Design review of a minibinder against a flavin reductase like domain-containing protein

The target is a flavin reductase like domain-containing protein from Propionibacteriaceae.

Target sequence: MARVPAPVTVITTQVDGIPAGTTVSAFASLSISPPMVIFALDNRGGMIDRLRAAGRAGVNILAGHQAEIALQFARSGQPDRFAELAWHEDHGLPRIDEVVAWLSCEDLTFVPGGDHTVVLGTVTEAETFGDSSLCYHLREFRDVRPGL

Starting binder sequence: HMTPAERRRARRMKRIQAALLLIRKMKLAGLISWLKSEIKKADGGERESKEQQLATAQAEFAEAVQMTKEVRAMN

The two are predicted to dock like this:
């Protein structure tokens, strides 16, 4: 996983008006019909409990210029990840500004995966804003575009 | 005959499917780039194994490109 480049994603949700989010690199498109995504989250971070409570998730695929945002949502002990961030609410989900792709999903299924939990979600909305993304590879961030 | 509501749902589904295919293409592009770099460093059976992985990834990328065209062409 760490040896192969992957797009960097921030998963967001909101419970009782309180936004939460975490950076993942274990994210993929799962199914085209029906449209589904899959991602994995560390059990220690509390994000799984918030996703269970909210029943919905935002998927923020970061742009190549957003490496600091990726770090902000990856660091443990960060008290307010949203205070100095450019974001807005989209139908009750926190949405990071300027991402290259936004998805909302619901009907979340949670599958135990050792010290992580796998989440499956049905996609309900999607917007794309370009074709370059932030990539994480060998502990480094890179800007990656689909090939010509 | 589709109603206006059915037409809106179909357009939304097309957007969602195109977005998921773009995400798939982004991931494959990263993998393809990485495999090409690794093949330059490898020899023998390791190179052959990575060349087969590269061919598979390139075929999957081409399939995603074709599926994107089909999604965008549908009404």
């Amino acid at each position: 996983m760490a040896r192969v480049p992957a797009p960097v994603t921030v998963i967001t949700t909101q419970v009782d008006g309180i936004p939460a989010g975490t950076t993942v690199s274990a994210f993929a498109s799962l199914s085209i019909s029906p449209p589904m995504v899959i991602f994995a989250l560390d059990n220690r971070g509390g994000m799984i409990d918030r996703l269970r409570a909210a029943g919905r998730a935002g998927v923020n695929i970061l742009a190549g210029h957003q490496a600091e945002i990726a770090l902000q949502f990856a660091r443990s002990g960060q008290p307010d990840r949203f205070a100095e961030l450019a974001w807005h609410e989209d139908h009750g989900l926190p949405r990071i500004d300027e991402v290259v792709a936004w998805l909302s999903c619901e009907d979340l299924t949670f599958v135990p995966g050792g010290d992580h939990t796998v989440v499956l979600g049905t996609v309900t909305e999607a917007e794309t804003f370009g074709d370059s993304s932030l990539c994480y590879h060998l502990r480094e961030f890179r800007d990656v575009r689909p090939g010509l | 005959h589709m109603t206006p509501a059915e037409r809106r749902r179909a357009r939304r589904m097309k957007r969602i499917q195109a977005a998921l295919l773009l995400i798939r293409k982004m991931k494959l592009a990263g993998l393809i780039s990485w495999l090409k770099s690794e093949i330059k460093k490898a020899d023998g059976g390791e190179r052959e194994s990575k060349e087969q992985q590269l061919a598979t990834a390139q075929a999957e990328f081409a399939e995603a490109v074709q599926m994107t065209k089909e999604v965008r062409a549908m009404n």

All structures and binding effects described here are predicted by computation, and none has been measured in a laboratory.

With E38Y, affinity for the target will probably stay put. Position 38 lies on the binder's first helix, and neither glutamate nor tyrosine keeps a steady hold on the target from there, so the added ring seems to have nothing to bury itself against. Elsewhere, binder Met67 gains contact with target Ile32, while binder Phe61 leaves target Pro146. The starting sequence remains the working design.

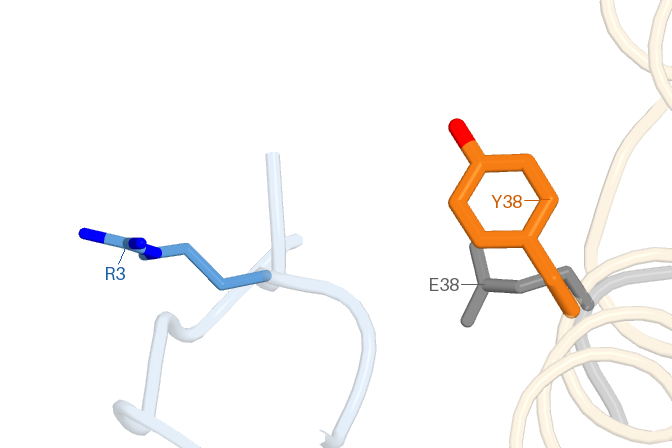
E38Y with target Arg3, showing the old side chain in gray, the new one in orange and the target in blue. In every panel, a dashed line is a polar contact in that particular model; a bond that most other predictions lack is treated as absent in the text.

Swap in K27A and the candidate is predicted to bind much like the working design. Lys27, on the binder's first helix, rests against target Pro7 and hydrogen bonds to the backbone of target Phe27. Alanine keeps the proline contact but cannot make the bond, which suggests that the bond adds little. The substitution is not kept.

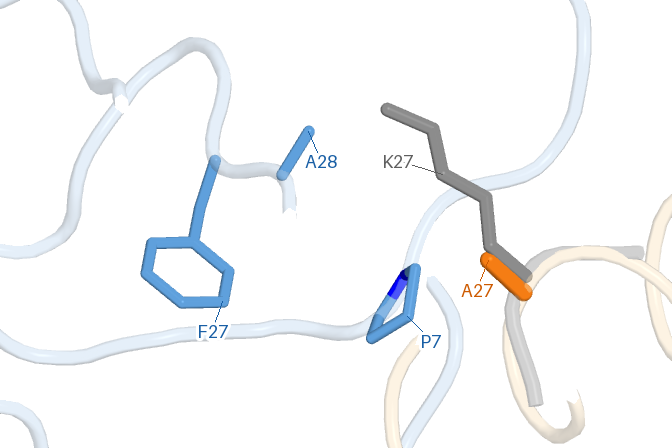
K27A with target Pro7, Phe27 and Ala28.

Of the two, the working design and the candidate with I16H and G30V, the better predicted binder is the working design, by a wide margin. Both sites are on the first helix. Binder Ile16 covers target Pro35 and the strand from Val123 to Ala126. Histidine keeps those contacts and adds a hydrogen bond to the backbone of target Thr124, but binder Arg12 and Arg15 lose their salt bridges to target Glu125. Binder Val30 presses on target Pro5, which glycine only grazed. A polar ring on a largely nonpolar patch could be the cost, as could crowding at position 30.

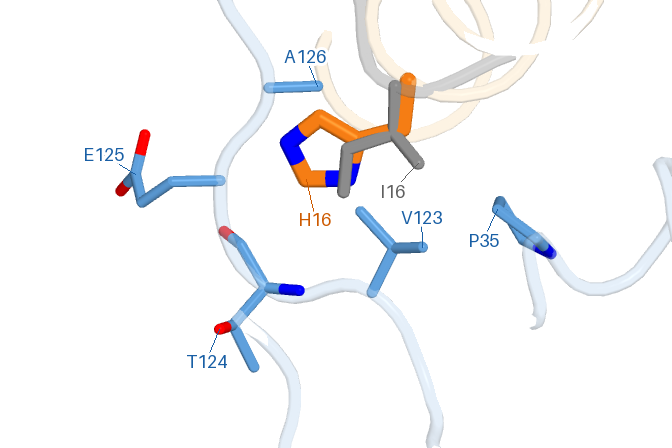
I16H with target Pro35 and Val123 through Ala126.

If L21I and K27R are introduced, the predicted verdict for binding is no real change, and neither is adopted. At position 21 of the first helix, isoleucine meets target Ile32 as leucine did. Binder Arg27 stays against target Pro7 without the hydrogen bond to target Phe27, a further sign that this bond is dispensable.

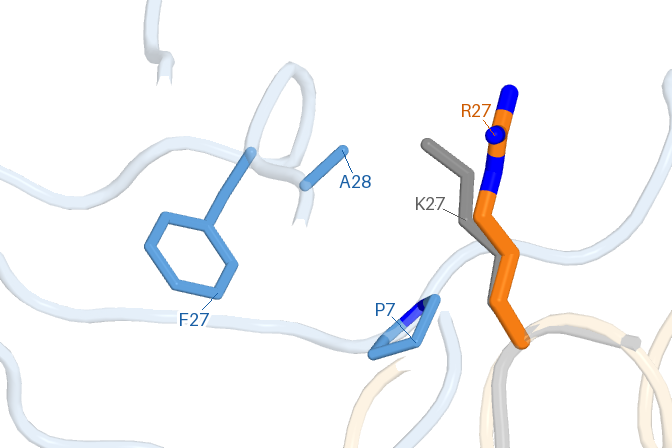
K27R with target Pro7, Phe27 and Ala28.

L20G on the binder: predicted binding is far down against the working design. Leu20 projects from the first helix onto target Ser29, Pro35 and Val123. With glycine, the binder cannot be placed reliably on the target, so there are no new contacts to read. Glycine removes the hydrophobic side chain and also tends to loosen a helix, and either effect could explain the loss. Leucine stays.

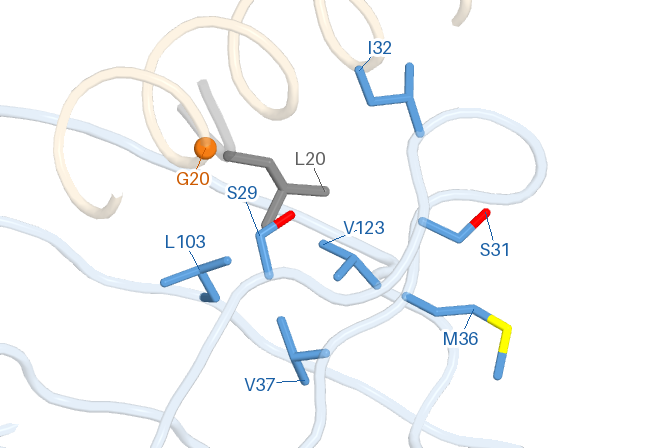
L20G with target Ser29, Ile32, Val37, Leu103 and Val123.

With L20W and W34E together, affinity will probably stay about where it is. The binder shifts, and Trp20 keeps the leucine's partners while reaching target Ser31, Ile32, Met36, Val37 and Leu103, with a hydrogen bond to the Ser31 backbone. Farther along the same helix, Glu34 gives up the tryptophan's packing against target Arg3, Val4, Pro5 and His137, and its bond to the Arg3 backbone. A gain at one site may offset a loss at the other, though the pair cannot prove it. Neither is carried forward.

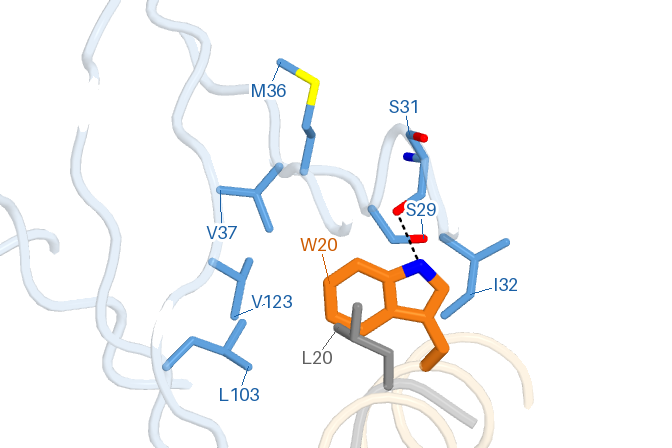
L20W with target Ser29, Ser31, Ile32, Met36, Val37, Leu103 and Val123.

Swap in R24A and M26Q and the candidate ends up a weaker predicted binder, so both are dropped. On the first helix, Arg24 hydrogen bonds to target Ser29 and lies against target Ile32, and alanine is too short to do either. Binder Met26 sits against target Ser133, whereas the more polar glutamine only brushes the target loop at Gly130 and Asp131. The salt bridge from binder Arg12 also goes, along with some packing by binder Ile23 and Phe61. Both substitutions remove contacts, and either may be responsible.

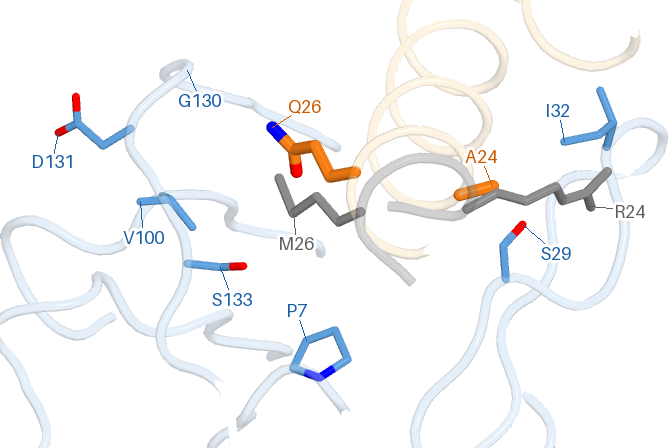
R24A and M26Q with target Ser29, Ile32, Gly130, Asp131 and Ser133.

Between the working design and the Q17R candidate, neither is predicted to be the better binder. Gln17, on the first helix, touches target Ile32 and hydrogen bonds to its backbone. Arginine does the same and adds a bond to target Ser33. The extra bond may do little more than replace bonds to water, and glutamine is retained.

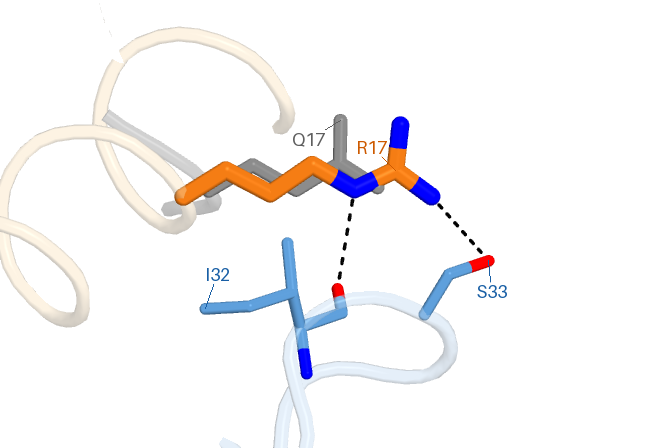
Q17R with target Ile32 and Ser33.

If M13R and F61L are introduced, binding is expected to be essentially unchanged. Met13 on the binder's first helix contacts target Pro35, and Phe61 on its second helix contacts target Pro146. Neither replacement stays in touch with the target. Binder Gln17 also loses its hydrogen bond, while binder Leu20 picks up target Leu103. The lost proline contacts appear to be peripheral, and the working design stands.

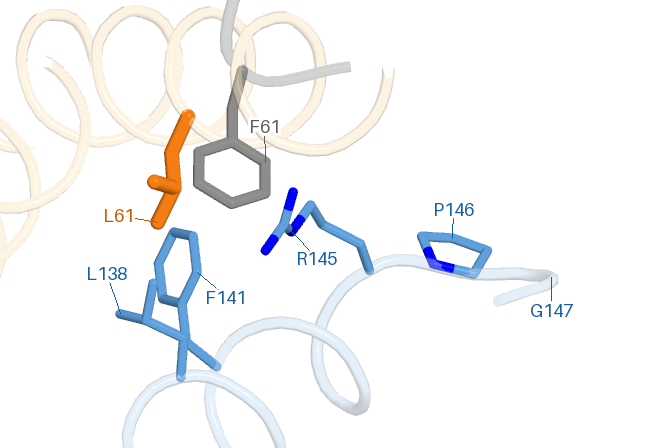
F61L with target Leu138, Phe141, Arg145, Pro146 and Gly147.

L22I and I23V on the binder: predicted binding is flat against the working design. These neighbors on the first helix keep most of their partners, with Ile22 on target Thr128 and Val23 on target Phe27 and Ile61. The shorter valine no longer reaches target Leu103, but binder Leu20 now does. Modest changes of hydrophobic shape seem to be absorbed here, and neither is kept.

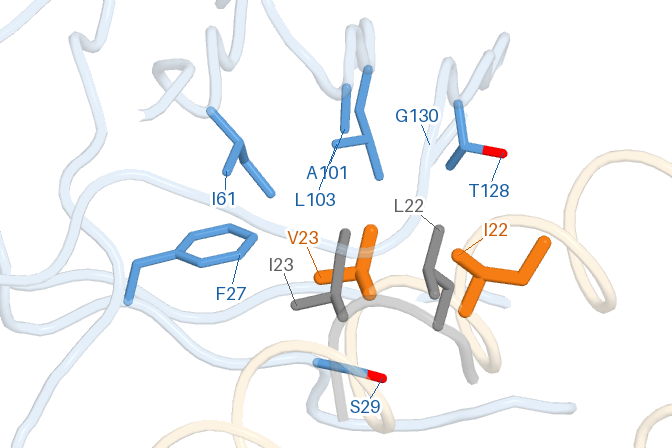
L22I and I23V with target Phe27, Ile61, Leu103 and Thr128.

With I16T and F61M, affinity for the target will probably decrease. Binder Thr16 still meets target Pro35, Val123 and Ala126 but loses Thr124 and Glu125, and binder Met61 lets go of target Pro146. That proline contact has already been lost without penalty, so the likelier cause is the smaller, more polar side chain at position 16, although this candidate does not isolate it. Both are set aside.

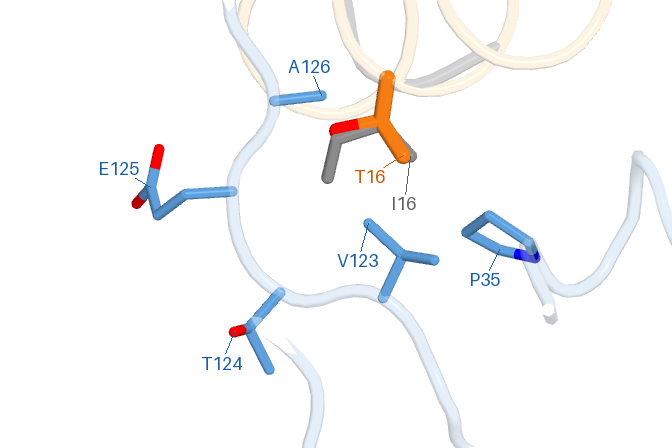
I16T with target Pro35 and Val123 through Ala126.

Swap in L20F and the candidate ends up a stronger predicted binder. The ring keeps target Ser29 and Val123, leaves Pro35, and reaches Ile32, Val37 and Leu103. It probably fills this mostly hydrophobic surface on the target's strands more completely than leucine, which fits both the loss with glycine and the wide reach of tryptophan. The binder shifts, giving up the Arg12 salt bridge and the contacts of Ile16 with target Thr124 and Glu125, so these are apparently not essential. L20F enters the working design.

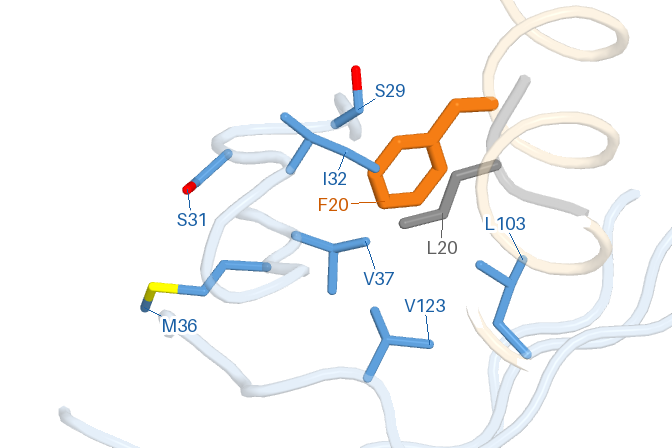
L20F with target Ser29, Ile32, Val37, Leu103 and Val123.

Of the working design and the candidate adding L22F and K36A, neither has a predicted edge. In the current pose, binder Leu22 lies against target Thr128 and Leu134. Phenylalanine keeps Thr128 and trades Leu134 for target Val100 and Ala101, while the pose moves and binder Met26 loses Val100. This looks like an even exchange of hydrophobic packing. Position 36, on the first helix, has no lasting contact as lysine or alanine. Neither substitution is taken up.

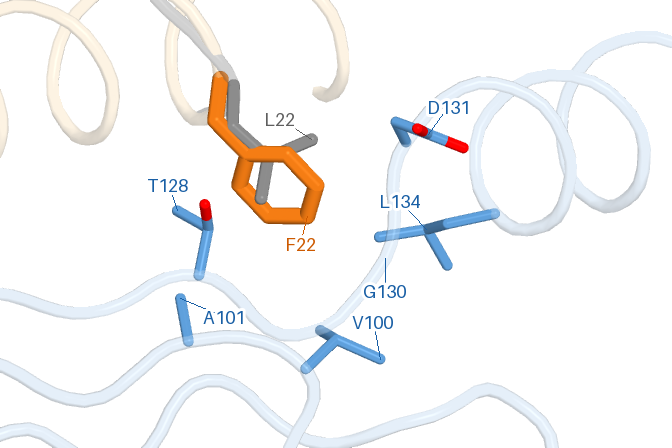
L22F with target Val100, Ala101, Thr128 and Leu134.

If K25R and K36Q are introduced, the computed verdict is no appreciable change. Lys25 on the first helix leans on target Leu134, whereas arginine only skims target Leu138, and binder position 36 remains unengaged as glutamine. Neither lysine appears to contribute much, and the working design is left as it is.

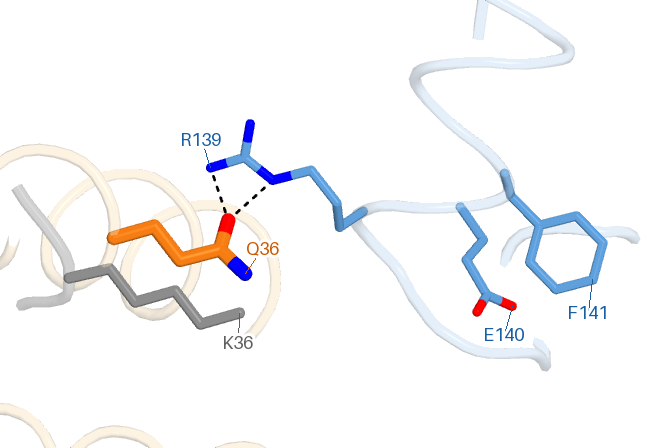
K36Q with target Arg139, Glu140 and Phe141.

I16L and G30V on the binder: predicted binding is sharply down against the working design, and both are rejected. Binder Ile16 fits against target Pro35, Val123 and Ala126, and binder Gly30 lies just within reach of target Val4 and Pro5. The candidate has no dependable bound structure, so contacts cannot explain the drop. Both candidates carrying G30V fare very poorly, which suggests there is little room at position 30. However, both also replace Ile16, whose branching may matter as much as its hydrophobicity.

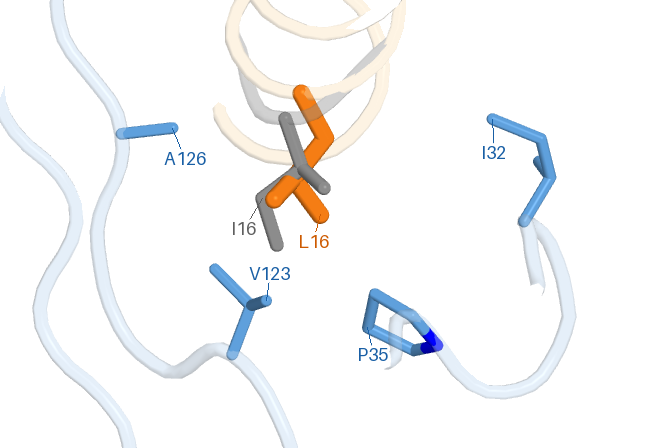
I16L with target Ile32, Pro35, Val123 and Ala126.

With L22Q and F61M, affinity will probably fall. Binder Gln22 keeps target Thr128 but loses the hydrophobic contact with target Leu134. The pose changes, and binder Met61 meets target Pro146, where the working design's phenylalanine meets target Leu138. Since isoleucine and phenylalanine are tolerated at position 22, a polar amide there is a plausible cause, though a share for F61M cannot be excluded. Neither is kept.

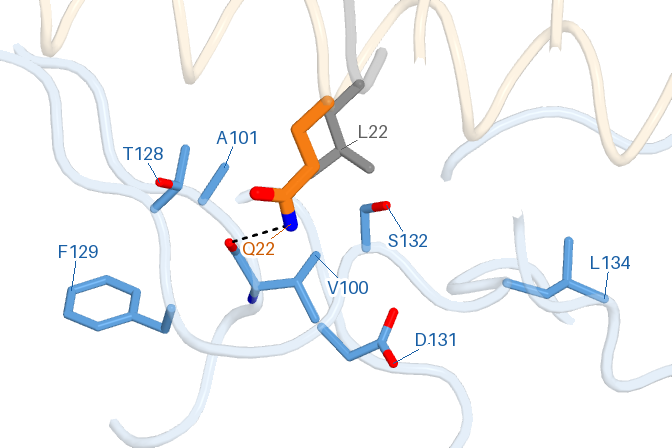
L22Q with target Val100, Thr128, Asp131 and Leu134.

Swap in R15K and the candidate is expected to bind about as well as the working design. Arg15, on the first helix, forms a salt bridge with target Glu125. Lysine carries the same charge, but in a shifted pose it misses the bridge and makes only glancing contact with target Ala126. The charge pair therefore seems to be worth little. Arginine stays.

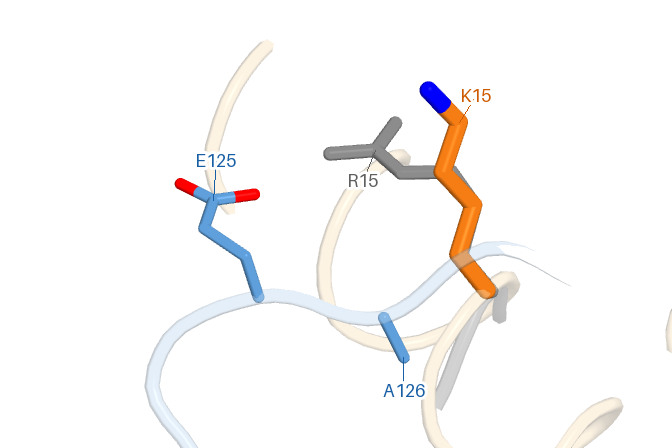
R15K with target Glu125 and Ala126.

Of the two, the working design and the candidate with A18L and K27P, the better predicted binder is the candidate. Position 18, on the first helix, only grazes target Thr128 as either alanine or leucine. Binder Pro27 keeps the contact with target Pro7 and gives up the lysine's backbone hydrogen bond to target Phe27. These local contacts do not explain the gain, but the binder also resettles. Its Arg15 bonds to the backbone of target Ala126, its Phe20 reaches target Pro35 and its Leu22 reaches target Asp131, while its Met26 and Trp34 lose target Val100 and Val4, respectively. Proline can bend a helix and may improve the fit that way, but neither substitution can be credited alone. Both enter the working design.

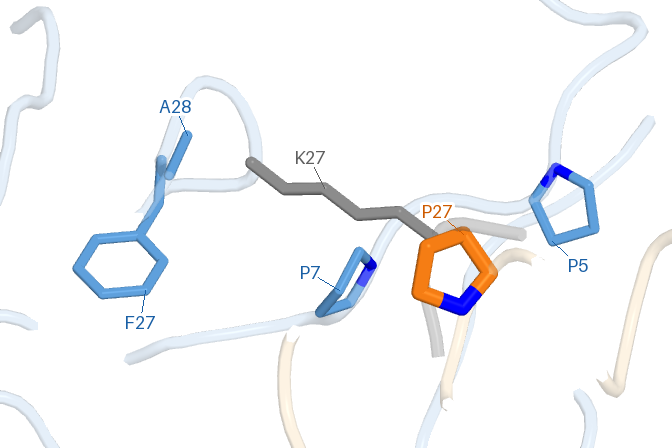
K27P with target Pro5, Pro7, Phe27 and Ala28.

If A19N and F61Q are introduced, the predicted verdict is severe impairment. Ala19, on the first helix, lightly touches target Leu103, Ala126 and Thr128. Asparagine presses against Ala126 and hydrogen bonds to its backbone, while the pose shifts and binder Arg15 loses its own bond there. Binder Arg12 and Met13 lose packing too, although Gln17 and Phe20 gain contacts. Binder Gln61 leaves target Pro146, a loss tolerated in earlier candidates, so suspicion falls mainly on a larger polar residue wedged in at position 19. Both are discarded.

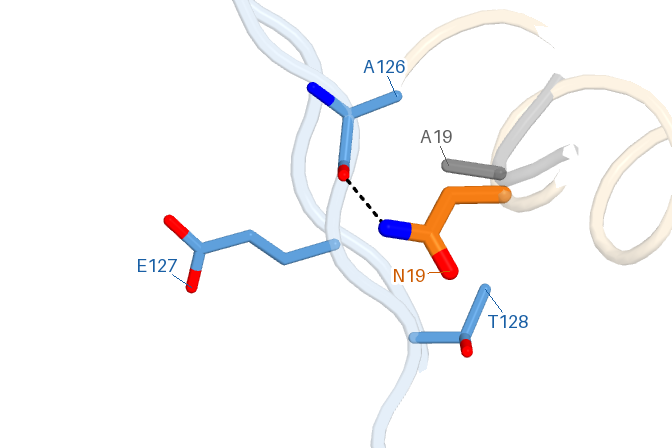
A19N with target Ala126, Glu127 and Thr128, with the old binder laid onto the new pose.

The best design overall carries A18L, L20F and K27P. It is predicted to bind far better than the starting design, and its interface is modelled with confidence.

Final binder sequence: HMTPAERRRARRMKRIQLAFLLIRKMPLAGLISWLKSEIKKADGGERESKEQQLATAQAEFAEAVQMTKEVRAMN

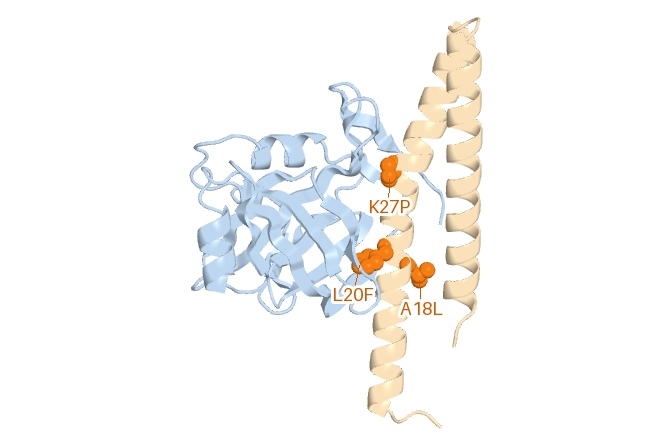
The whole final complex, with the target in pale blue, the binder in pale orange and the side chains that differ from the start as orange spheres.

The predictions favor a binder that lays the hydrophobic face of its first helix across the target's strands and neighboring loops. The clearest preference is a large nonpolar side chain at binder position 20, where phenylalanine covers target Ser29, Ile32, Pro35, Val37, Leu103 and Val123 and is the only substitution shown to help by itself. Around it, they favor isoleucine at 16 against target Pro35, Val123 and Ala126, a hydrophobic residue at 22 by target Thr128, and a branched aliphatic residue at 23 against target Phe27 and Ile61. Binder Leu18 and Pro27 are favored as a pair. Binder Met26, which ends up against target Pro7, Ile61, Ser133 and Cys135, is best retained along with binder Arg24, since replacing them together weakens predicted binding.

Adding a hydrogen bond at binder position 17, or removing the salt bridge at 15 or the hydrogen bond at 27, makes little predicted difference, as do the changes tried at 13, 21, 25, 36 and 38. The clearest thing to avoid is glycine at 20. With less certainty, because the evidence comes from paired substitutions, the predictions also disfavor polar residues at 16 and 22, and added bulk at binder Ala19 and Gly30, where the helix seems to run close to the target.